Shaping a nanobody against a DUF4160 protein

The target was a DUF4160 domain-containing protein from Brevundimonas, and the sequence used may represent one domain of it. Its binding site combined a strand near the N terminus with a neighbouring helical surface.

Target sequence: MPTILQIGPYRFFFYSHEPNEPPHIHVASGRATAKVWTGTVSLARSKGFPAHELGAIIRLVRSNRELFLEAWHDHFGASPNI

Starting nanobody: QVQLVESGGGLVQAGDSLRLSCAASGRTSSRDATGWFRQALGKEREFVAVIIRIPGSTYYTDSVKGRFTISRDNAKNTVYLQMNSLKPEDTAVYYCARHDPGSFLNIDAPSSYDYWGQGTQVTVSS

The two are predicted to dock like this:
């Protein structure tokens, strides 16, 4: 389960094995969790976050959309030829 | 190898501005990040600001928001910290630090940064 980025209380990560799904990022803060589709920057599901934190999470994912997409493709997609 | 050299520190009066520079040599990556930390006498190193190369997003500790601006000049491979409205509480040694991809980045944690400069002193008198 690679962690990609942490900003304050929010930890952004992938699970080590993802099924055939579009790119997404998981967010954890304590016991609270969320899943965000990184292509559309939209909430897939959430548990334990109040609405104002979900708003902040969406803004953080939007601000780092390219970072998360690049990391997704490095991890799950075709290896870069480097 | 990455080498970081800070410059621009000095003695100023409260309300003044300073611009710190962090010149880097060596490898770059789309996911690298450069941050500024500071350490006041007798305290631990604390996070000030970070810029992530792509998409260029920036984050700041609360006490500097609205006063400090981190920016990047890719042509010079240099990161700047513009410090406005300086206060005596900003007095510290300022360090730049670089995180390279391949490991997790916690923007607040010094342990997430792979390379460090030597530091530059900023002293703000009242």
């Amino acid at each position: 389960m690679p962690t990609i980025l942490q900003i304050g209380p929010y930890r952004f990560f992938f699970y080590s094995h993802e099924p055939n799904e579009p790119p997404h990022i998981h967010v954890a803060s304590g016991r609270a969790t969320a899943k965000v589709w990184t292509g559309t920057v939209s909430l897939a599901r959430s548990k334990g976050f109040p609405a104002h934190e979900l708003g902040a999470i969406i803004r953080l994912v939007r601000s780092n959309r390219e970072l998360f997409l690049e990391a997704w493709h490095d991890h799950f997609g075709a290896s870069p030829n480097i | 190898q990455v080498q970081l050299v800070e410059s621009g520190g000095g003695l100023v009066q409260a309300g003044d501005s300073l611009r710190l520079s962090c010149a880097a040599s060596g490898r770059t990556s789309s996911r690298d990040a450069t941050g500024w930390f500071r350490q006041a006498l007798g305290k631990e190193r604390e996070f000030v600001a970070v810029i992530i190369r792509i998409p260029g997003s920036t984050y700041y500790t609360d006490s500097v928001k609205g006063r400090f601006t981190i920016s990047r000049d890719n042509a010079k491979n240099t990161v700047y910290l513009q410090m406005n409205s300086l206060k005596p509480e900003d007095t510290a040694v300022y360090y730049c630090a670089r995180h390279d991809p391949g490991s997790f980045l916690n923007i607040d944690a010094p342990s997430s940064y792979d390379y460090w400069g030597q530091g530059t002193q900023v002293t703000v008198s009242s």

Numbering runs sequentially along each chain and follows no antibody scheme. All structures and binding effects here were computed, and would need experiments to confirm them.

In the starting model, the binder's CDR3 lay along the target strand, where L105 and I107 made backbone hydrogen bonds with target Q6. In CDR2, S57 and Y59 hydrogen-bonded to target N64, and in CDR1, R31 formed salt bridges with target E70 and D74. Each variant was built on and compared with the current lead, initially this design.

With Y59M introduced into the binder, binding was predicted to weaken. The CDR2 tyrosine had rested against target I7 and L60 while hydrogen-bonding to N64, and the variant could not be placed reliably. Methionine is hydrophobic but has neither ring nor hydroxyl, so it probably suited this partly polar spot less well.

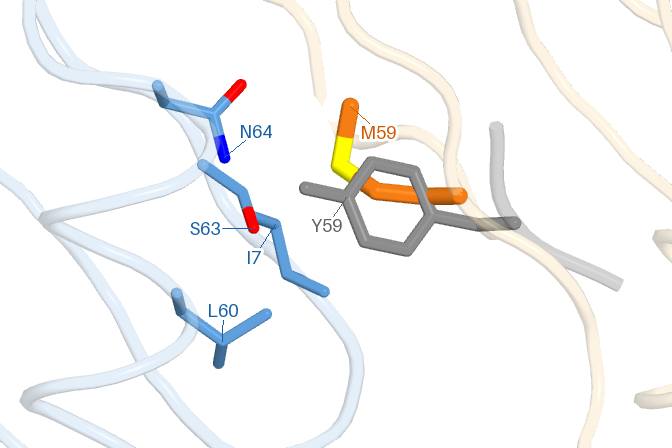
Y59M near target I7, L60, S63 and N64, with the old side chain gray, the new one orange and target residues blue. Here and below, any dashes link polar atoms that lie close in one sampled model; some don't hold up in repeat predictions, and the text doesn't count them.

For the N106Y variant, binding was expected to decrease relative to the current lead. N106 in CDR3 had sat against target Q6, and tyrosine gave no dependable binding geometry. A bulky ring may have been a poor substitute for a small amide beside that polar residue.

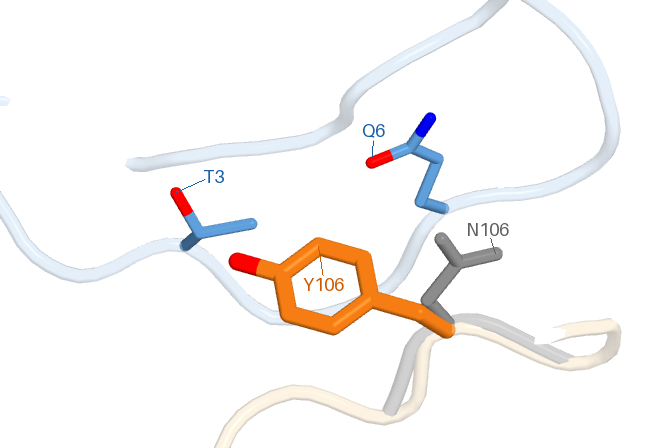
N106Y laid onto the earlier design's pose, near target T3 and Q6.

The bottom line on S57Q was poorer predicted binding. The CDR2 serine had hydrogen-bonded to target N64. Glutamine can also form hydrogen bonds, but its longer reach may have been awkward here, although the modelled complex was too uncertain to show this.

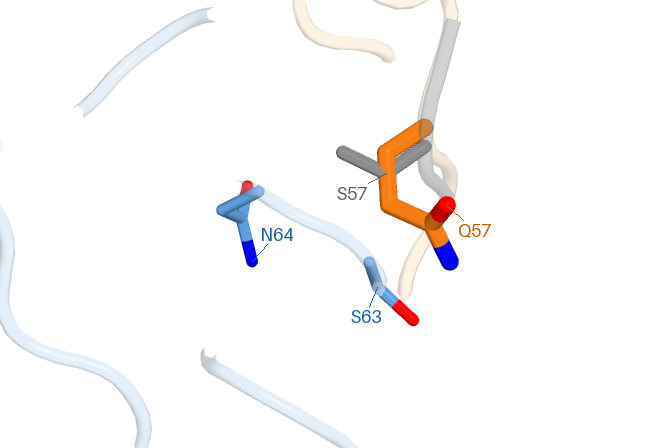
S57Q beside target S63 and N64.

Once N106L was in the sequence, computed affinity was lower, and the binder had no clear placement. Leucine is close to asparagine in size, which suggested that bulk alone was not the issue beside target Q6. Polarity or an influence on loop shape might also have mattered.

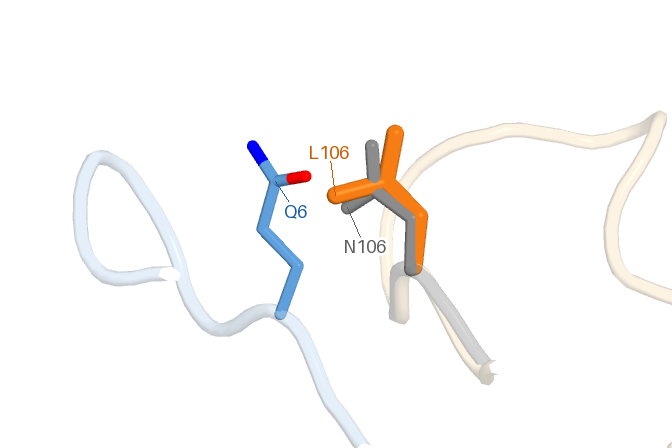
N106L overlaid on the earlier pose, beside target Q6.

There was reason to expect that S57F, Y59R and F104L together made binding weaker. These swaps replaced the CDR2 side chains that had hydrogen-bonded to target N64 and removed the CDR3 ring lying against target T3, L5 and Q6. No trustworthy complex emerged, and their effects could not be separated.

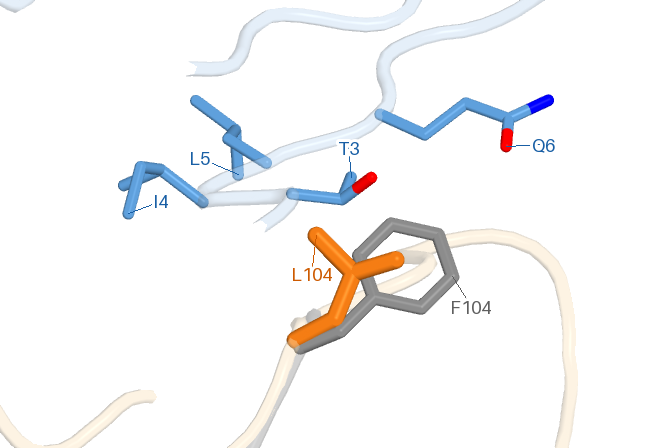
F104L overlaid on the earlier pose, with target T3, I4, L5 and Q6.

When R31Y, I54M and N106S were introduced, binding was predicted to weaken. Tyrosine lacked the charge that had paired binder R31 with target E70 and D74. Binder I54 had only grazed target E66 and L67, while N106 had touched Q6. Lost charge was one plausible cause, but the new contacts remained unresolved.

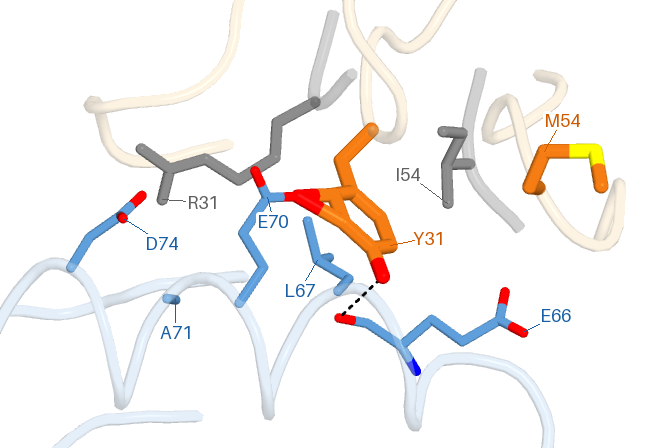
R31Y and I54M near target E66, L67, E70 and D74.

With P55N, F104I and L105G, binding was expected to fall below that of the current lead. Binder P55 had leaned on target N64, while F104 and L105 had covered the strand around target L5. Removing proline and adding glycine could have loosened both loops, though no reliable structure was available to support that reading.

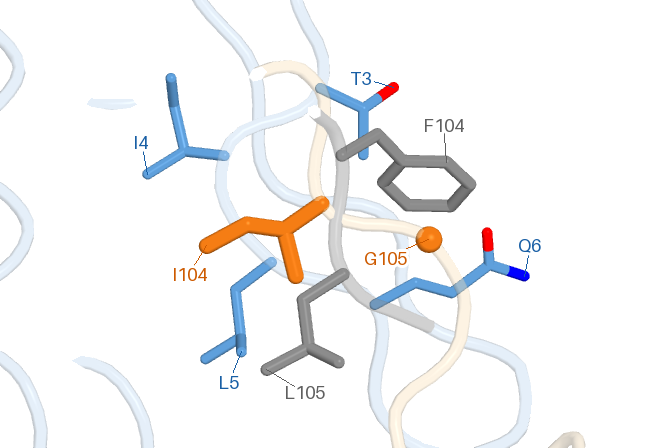
F104I and L105G along target T3, I4, L5 and Q6.

For D32Y, the bottom line was greatly improved predicted binding, and this variant became the current lead. Neither aspartate nor tyrosine at this CDR1 position touched the target consistently. Elsewhere, binder R53 gained packing against target L67 and a salt bridge with E70, and binder S57 settled against target S63. Binder R31 lost its contact with target L67, as did P55 with target N64. The benefit therefore seemed indirect: the swap may have repositioned the loops, or removed a negative charge unhelpful near an acidic helix.

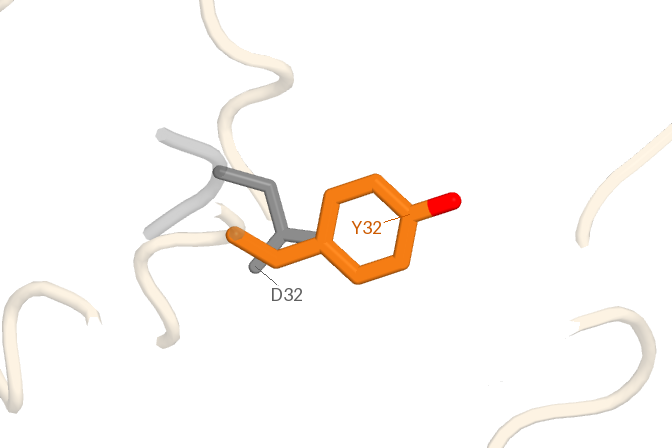
D32Y, with no target residue close enough to be drawn.

Once R31K, L105S and D108Y were in the sequence, predicted affinity was much lower, with no settled arrangement on the target. Lysine preserved the charge facing target E70, and binder D108 had only brushed target G8. Binder L105 had packed against target L5 and made backbone hydrogen bonds with I4 and Q6, so the small, polar serine was a reasonable but unproven suspect.

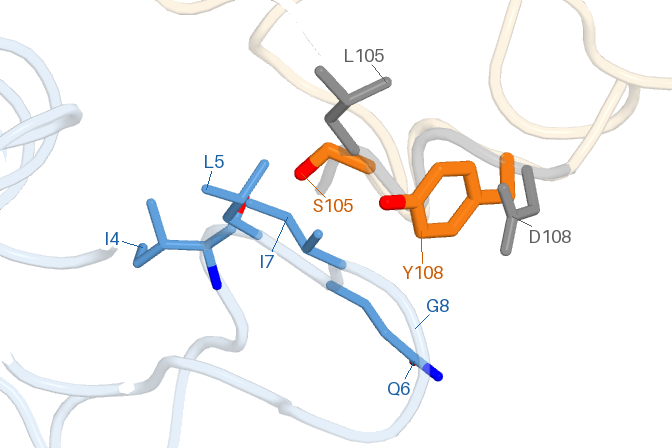
L105S and D108Y overlaid on the earlier pose, along target I4 through G8.

There was reason to expect that L105F made binding much weaker. Phenylalanine still touched target L5 and kept the backbone hydrogen bond with Q6, but the one with I4 disappeared. The larger, rigid side chain perhaps kept CDR3 from lying flush along the strand.

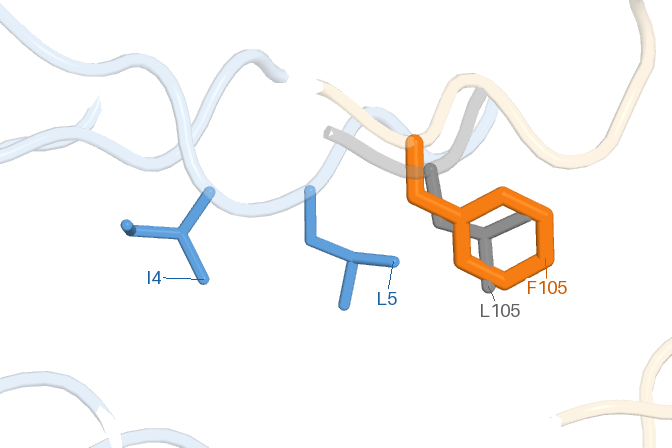
L105F beside target I4 and L5.

With Y59W, S103R and I107T introduced, binding was predicted to weaken. Tryptophan kept target I7 and reached G8, P9 and Y10, but gave up L60 and the hydrogen bond to N64. Binder S103 had skimmed target I4, and arginine found no steady partner. Threonine retained the contacts of binder I107 and added hydrogen bonds to the target backbone at Q6 and G8. Binder I52 also gained contact with target I7, while S57 lost target S63 and L105 lost its backbone bond to target I4. The new contacts apparently did not repay the losses.

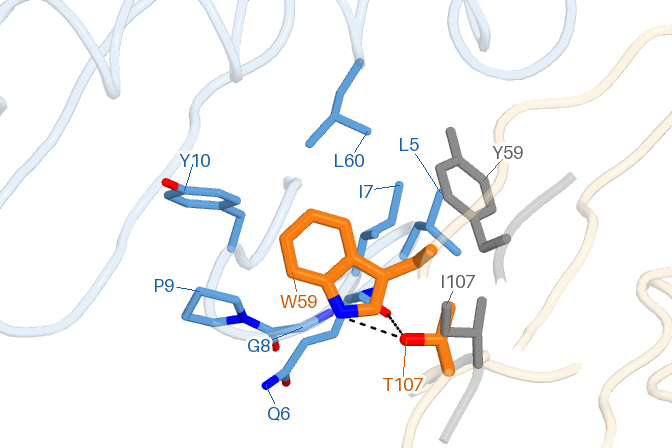
Y59W and I107T among target Q6, I7, G8, P9, Y10 and L60.

For the variant carrying R31A, I52L and R53Y, binding was expected to decrease sharply. Binder I52 had made only marginal contact, but both arginines had formed salt bridges with target E70. Stripping their positive charge from this acidic patch was a likely cause, although the variant's position was uncertain.

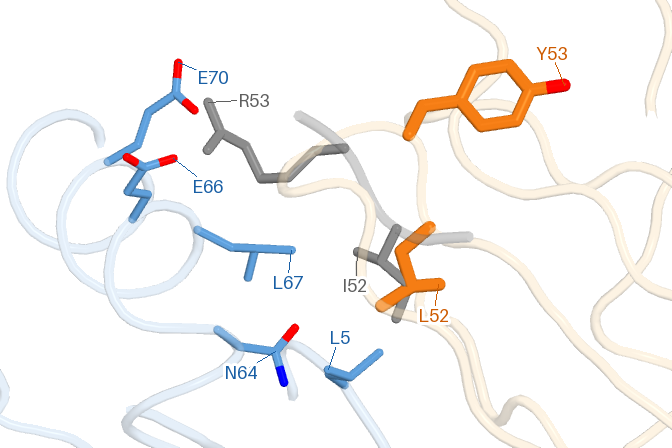
R53Y and I52L near target L5, N64, E66, L67 and E70.

The verdict on Y59L, L105N and N106V was much poorer predicted binding, without a credible docked structure. Leucine could not reproduce the tyrosine's hydrogen bond to target N64, asparagine put a polar group where leucine had met target L5, and valine removed the amide beside target Q6. Any of these could have contributed.

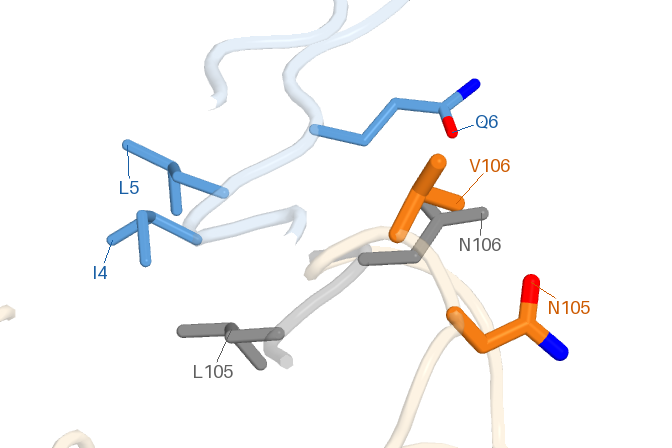
L105N and N106V overlaid on the earlier pose, with target I4, L5 and Q6.

Once S57D, S103T and N106I were present, computed affinity was far lower. Aspartate brought negative charge to the position facing target S63 and N64, near the helix's glutamates. Binder S103 had been peripheral, and isoleucine made the neighbour of target Q6 hydrophobic. The poorly defined complex did not reveal which mattered most.

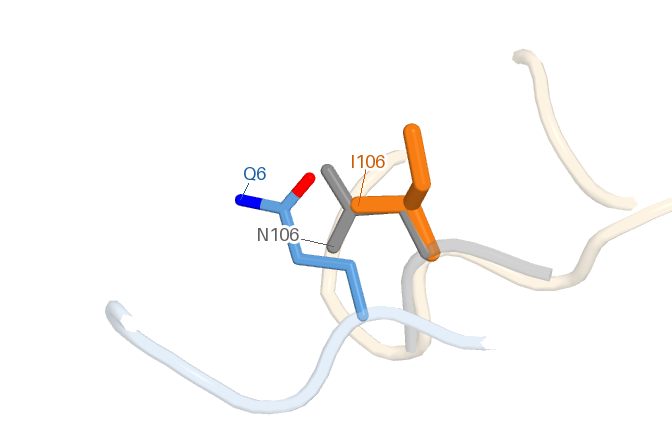
N106I overlaid on the earlier pose, next to target Q6.

There was reason to expect that S57N made binding stronger, and it joined D32Y in the current lead. Asparagine kept the serine's packing against target S63 and hydrogen bond to N64, and added a hydrogen bond to the S63 backbone. Elsewhere, binder F104 gained contact with target I4, while binder R31 lost its salt bridge to target D74. A short amide seemed to have suitable reach, whereas the longer glutamine, tried on an earlier lead, may have overshot.

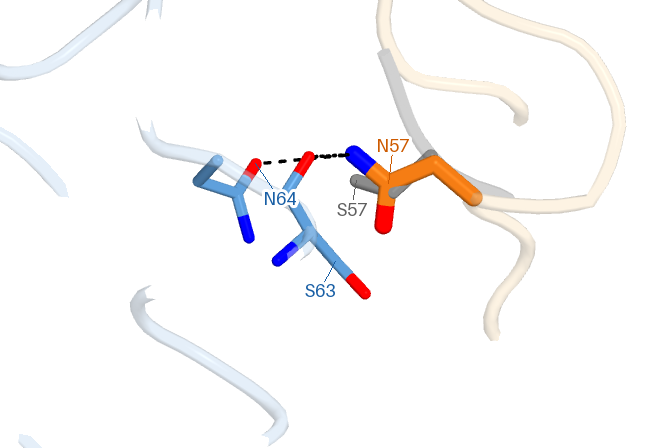
S57N beside target S63 and N64.

When N106L was introduced into this lead, binding was predicted to weaken greatly. Asparagine had still rested against target Q6, and leucine again left the binder without a convincing placement. The changes in CDR1 and CDR2 had evidently not made this swap tolerable.

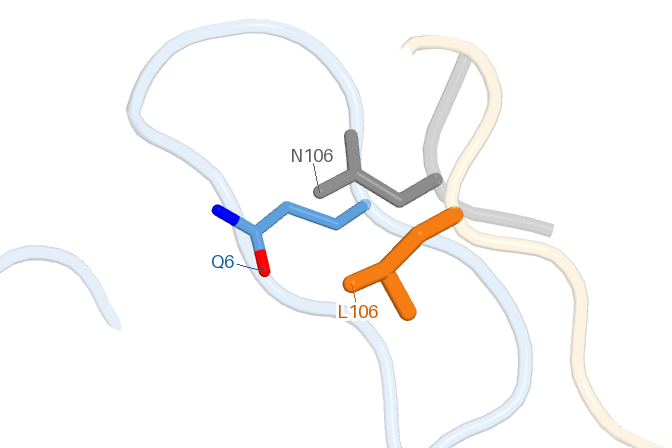
N106L next to target Q6.

With R31K, R53W and I54R, binding was expected to increase, and all three swaps entered the current lead. Lysine kept the salt bridge to target E70 and also packed against it. At binder position 53, tryptophan gave up the arginine's salt bridge but extended its packing from target L67 to E66 and E70. Binder I54 had scarcely reached target S63, whereas arginine formed a salt bridge with E66. A broad ring flanked by positive charges plausibly suited a leucine flanked by glutamates, though no swap could be credited alone.

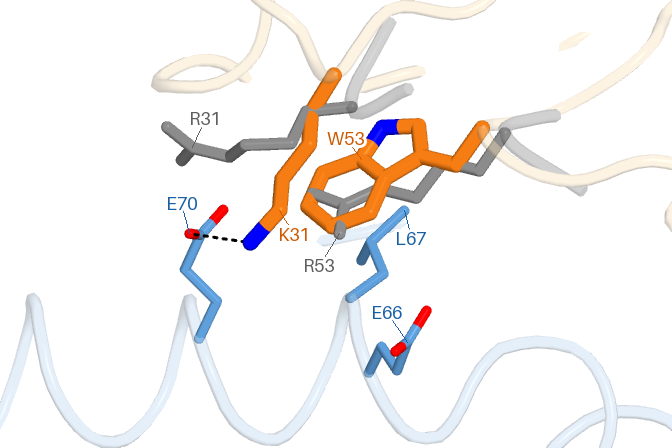
R53W and R31K with target E66, L67 and E70.

The bottom line on W53F was much poorer predicted binding. Phenylalanine retained contact with target L67 but lost E66 and E70. Being aromatic was apparently insufficient here, and the larger tryptophan ring seemed necessary to span the neighbouring glutamates.

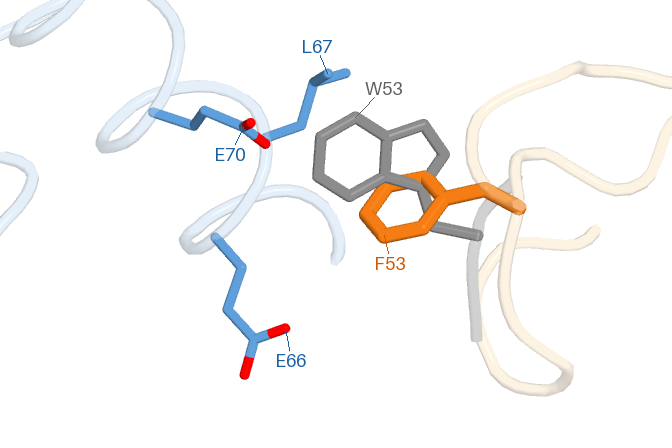
W53F facing target E66, L67 and E70.

Once N106G was in the sequence, expected affinity was far lower, and the complex could not be modelled with confidence. Glycine removed the side chain that had met target Q6 and may have made CDR3 too flexible. Together with the tyrosine and leucine results, this suggested that both the shape and polarity of asparagine mattered, although its modest contact did not fully explain such sensitivity.

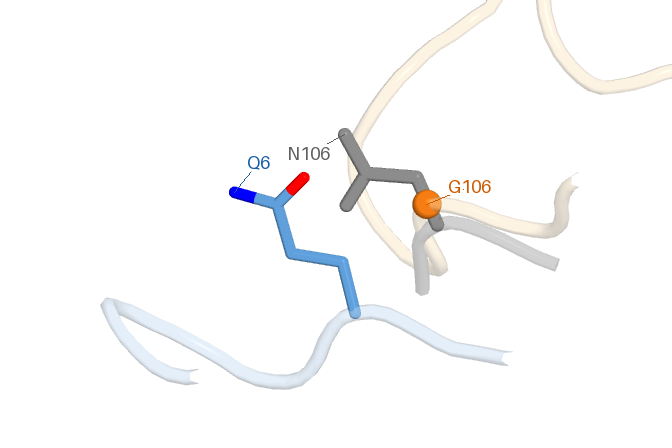
N106G beside target Q6.

The best design overall carried R31K, D32Y, R53W, I54R and S57N. It was predicted to bind far better than the starting nanobody, and its interface was modelled with confidence.

Final sequence: QVQLVESGGGLVQAGDSLRLSCAASGRTSSKYATGWFRQALGKEREFVAVIIWRPGNTYYTDSVKGRFTISRDNAKNTVYLQMNSLKPEDTAVYYCARHDPGSFLNIDAPSSYDYWGQGTQVTVSS

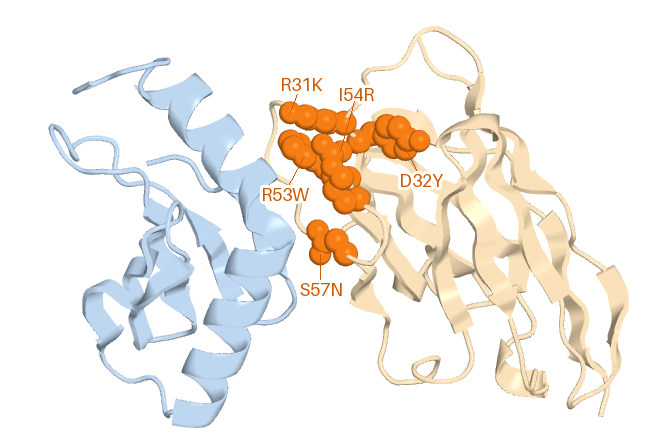
The whole final complex, with the target pale blue, the binder pale orange and side chains that differ from the start as orange spheres.

Along the target strand, the predictions favored keeping CDR3 as it began: F104 against target T3, L5 and Q6, asparagine at 106, and L105 and I107 providing backbone hydrogen bonds and hydrophobic packing. Between strand and helix, they favored binder Y59, which combined packing against target I7 and L60 with a hydrogen bond to N64.

On the helix, they favored a short amide at binder position 57 for target S63 and N64, tryptophan at 53 over target L67, and positive side chains at 31 and 54 for target E70 and E66. Tyrosine in place of aspartate at binder position 32 helped without steady contact. The clearest things to avoid were phenylalanine at 105, replacing N106, shrinking W53 to phenylalanine, glutamine at 57 and methionine at 59. Combined swaps also cautioned, less directly, against leaving the acidic helix without a positive partner.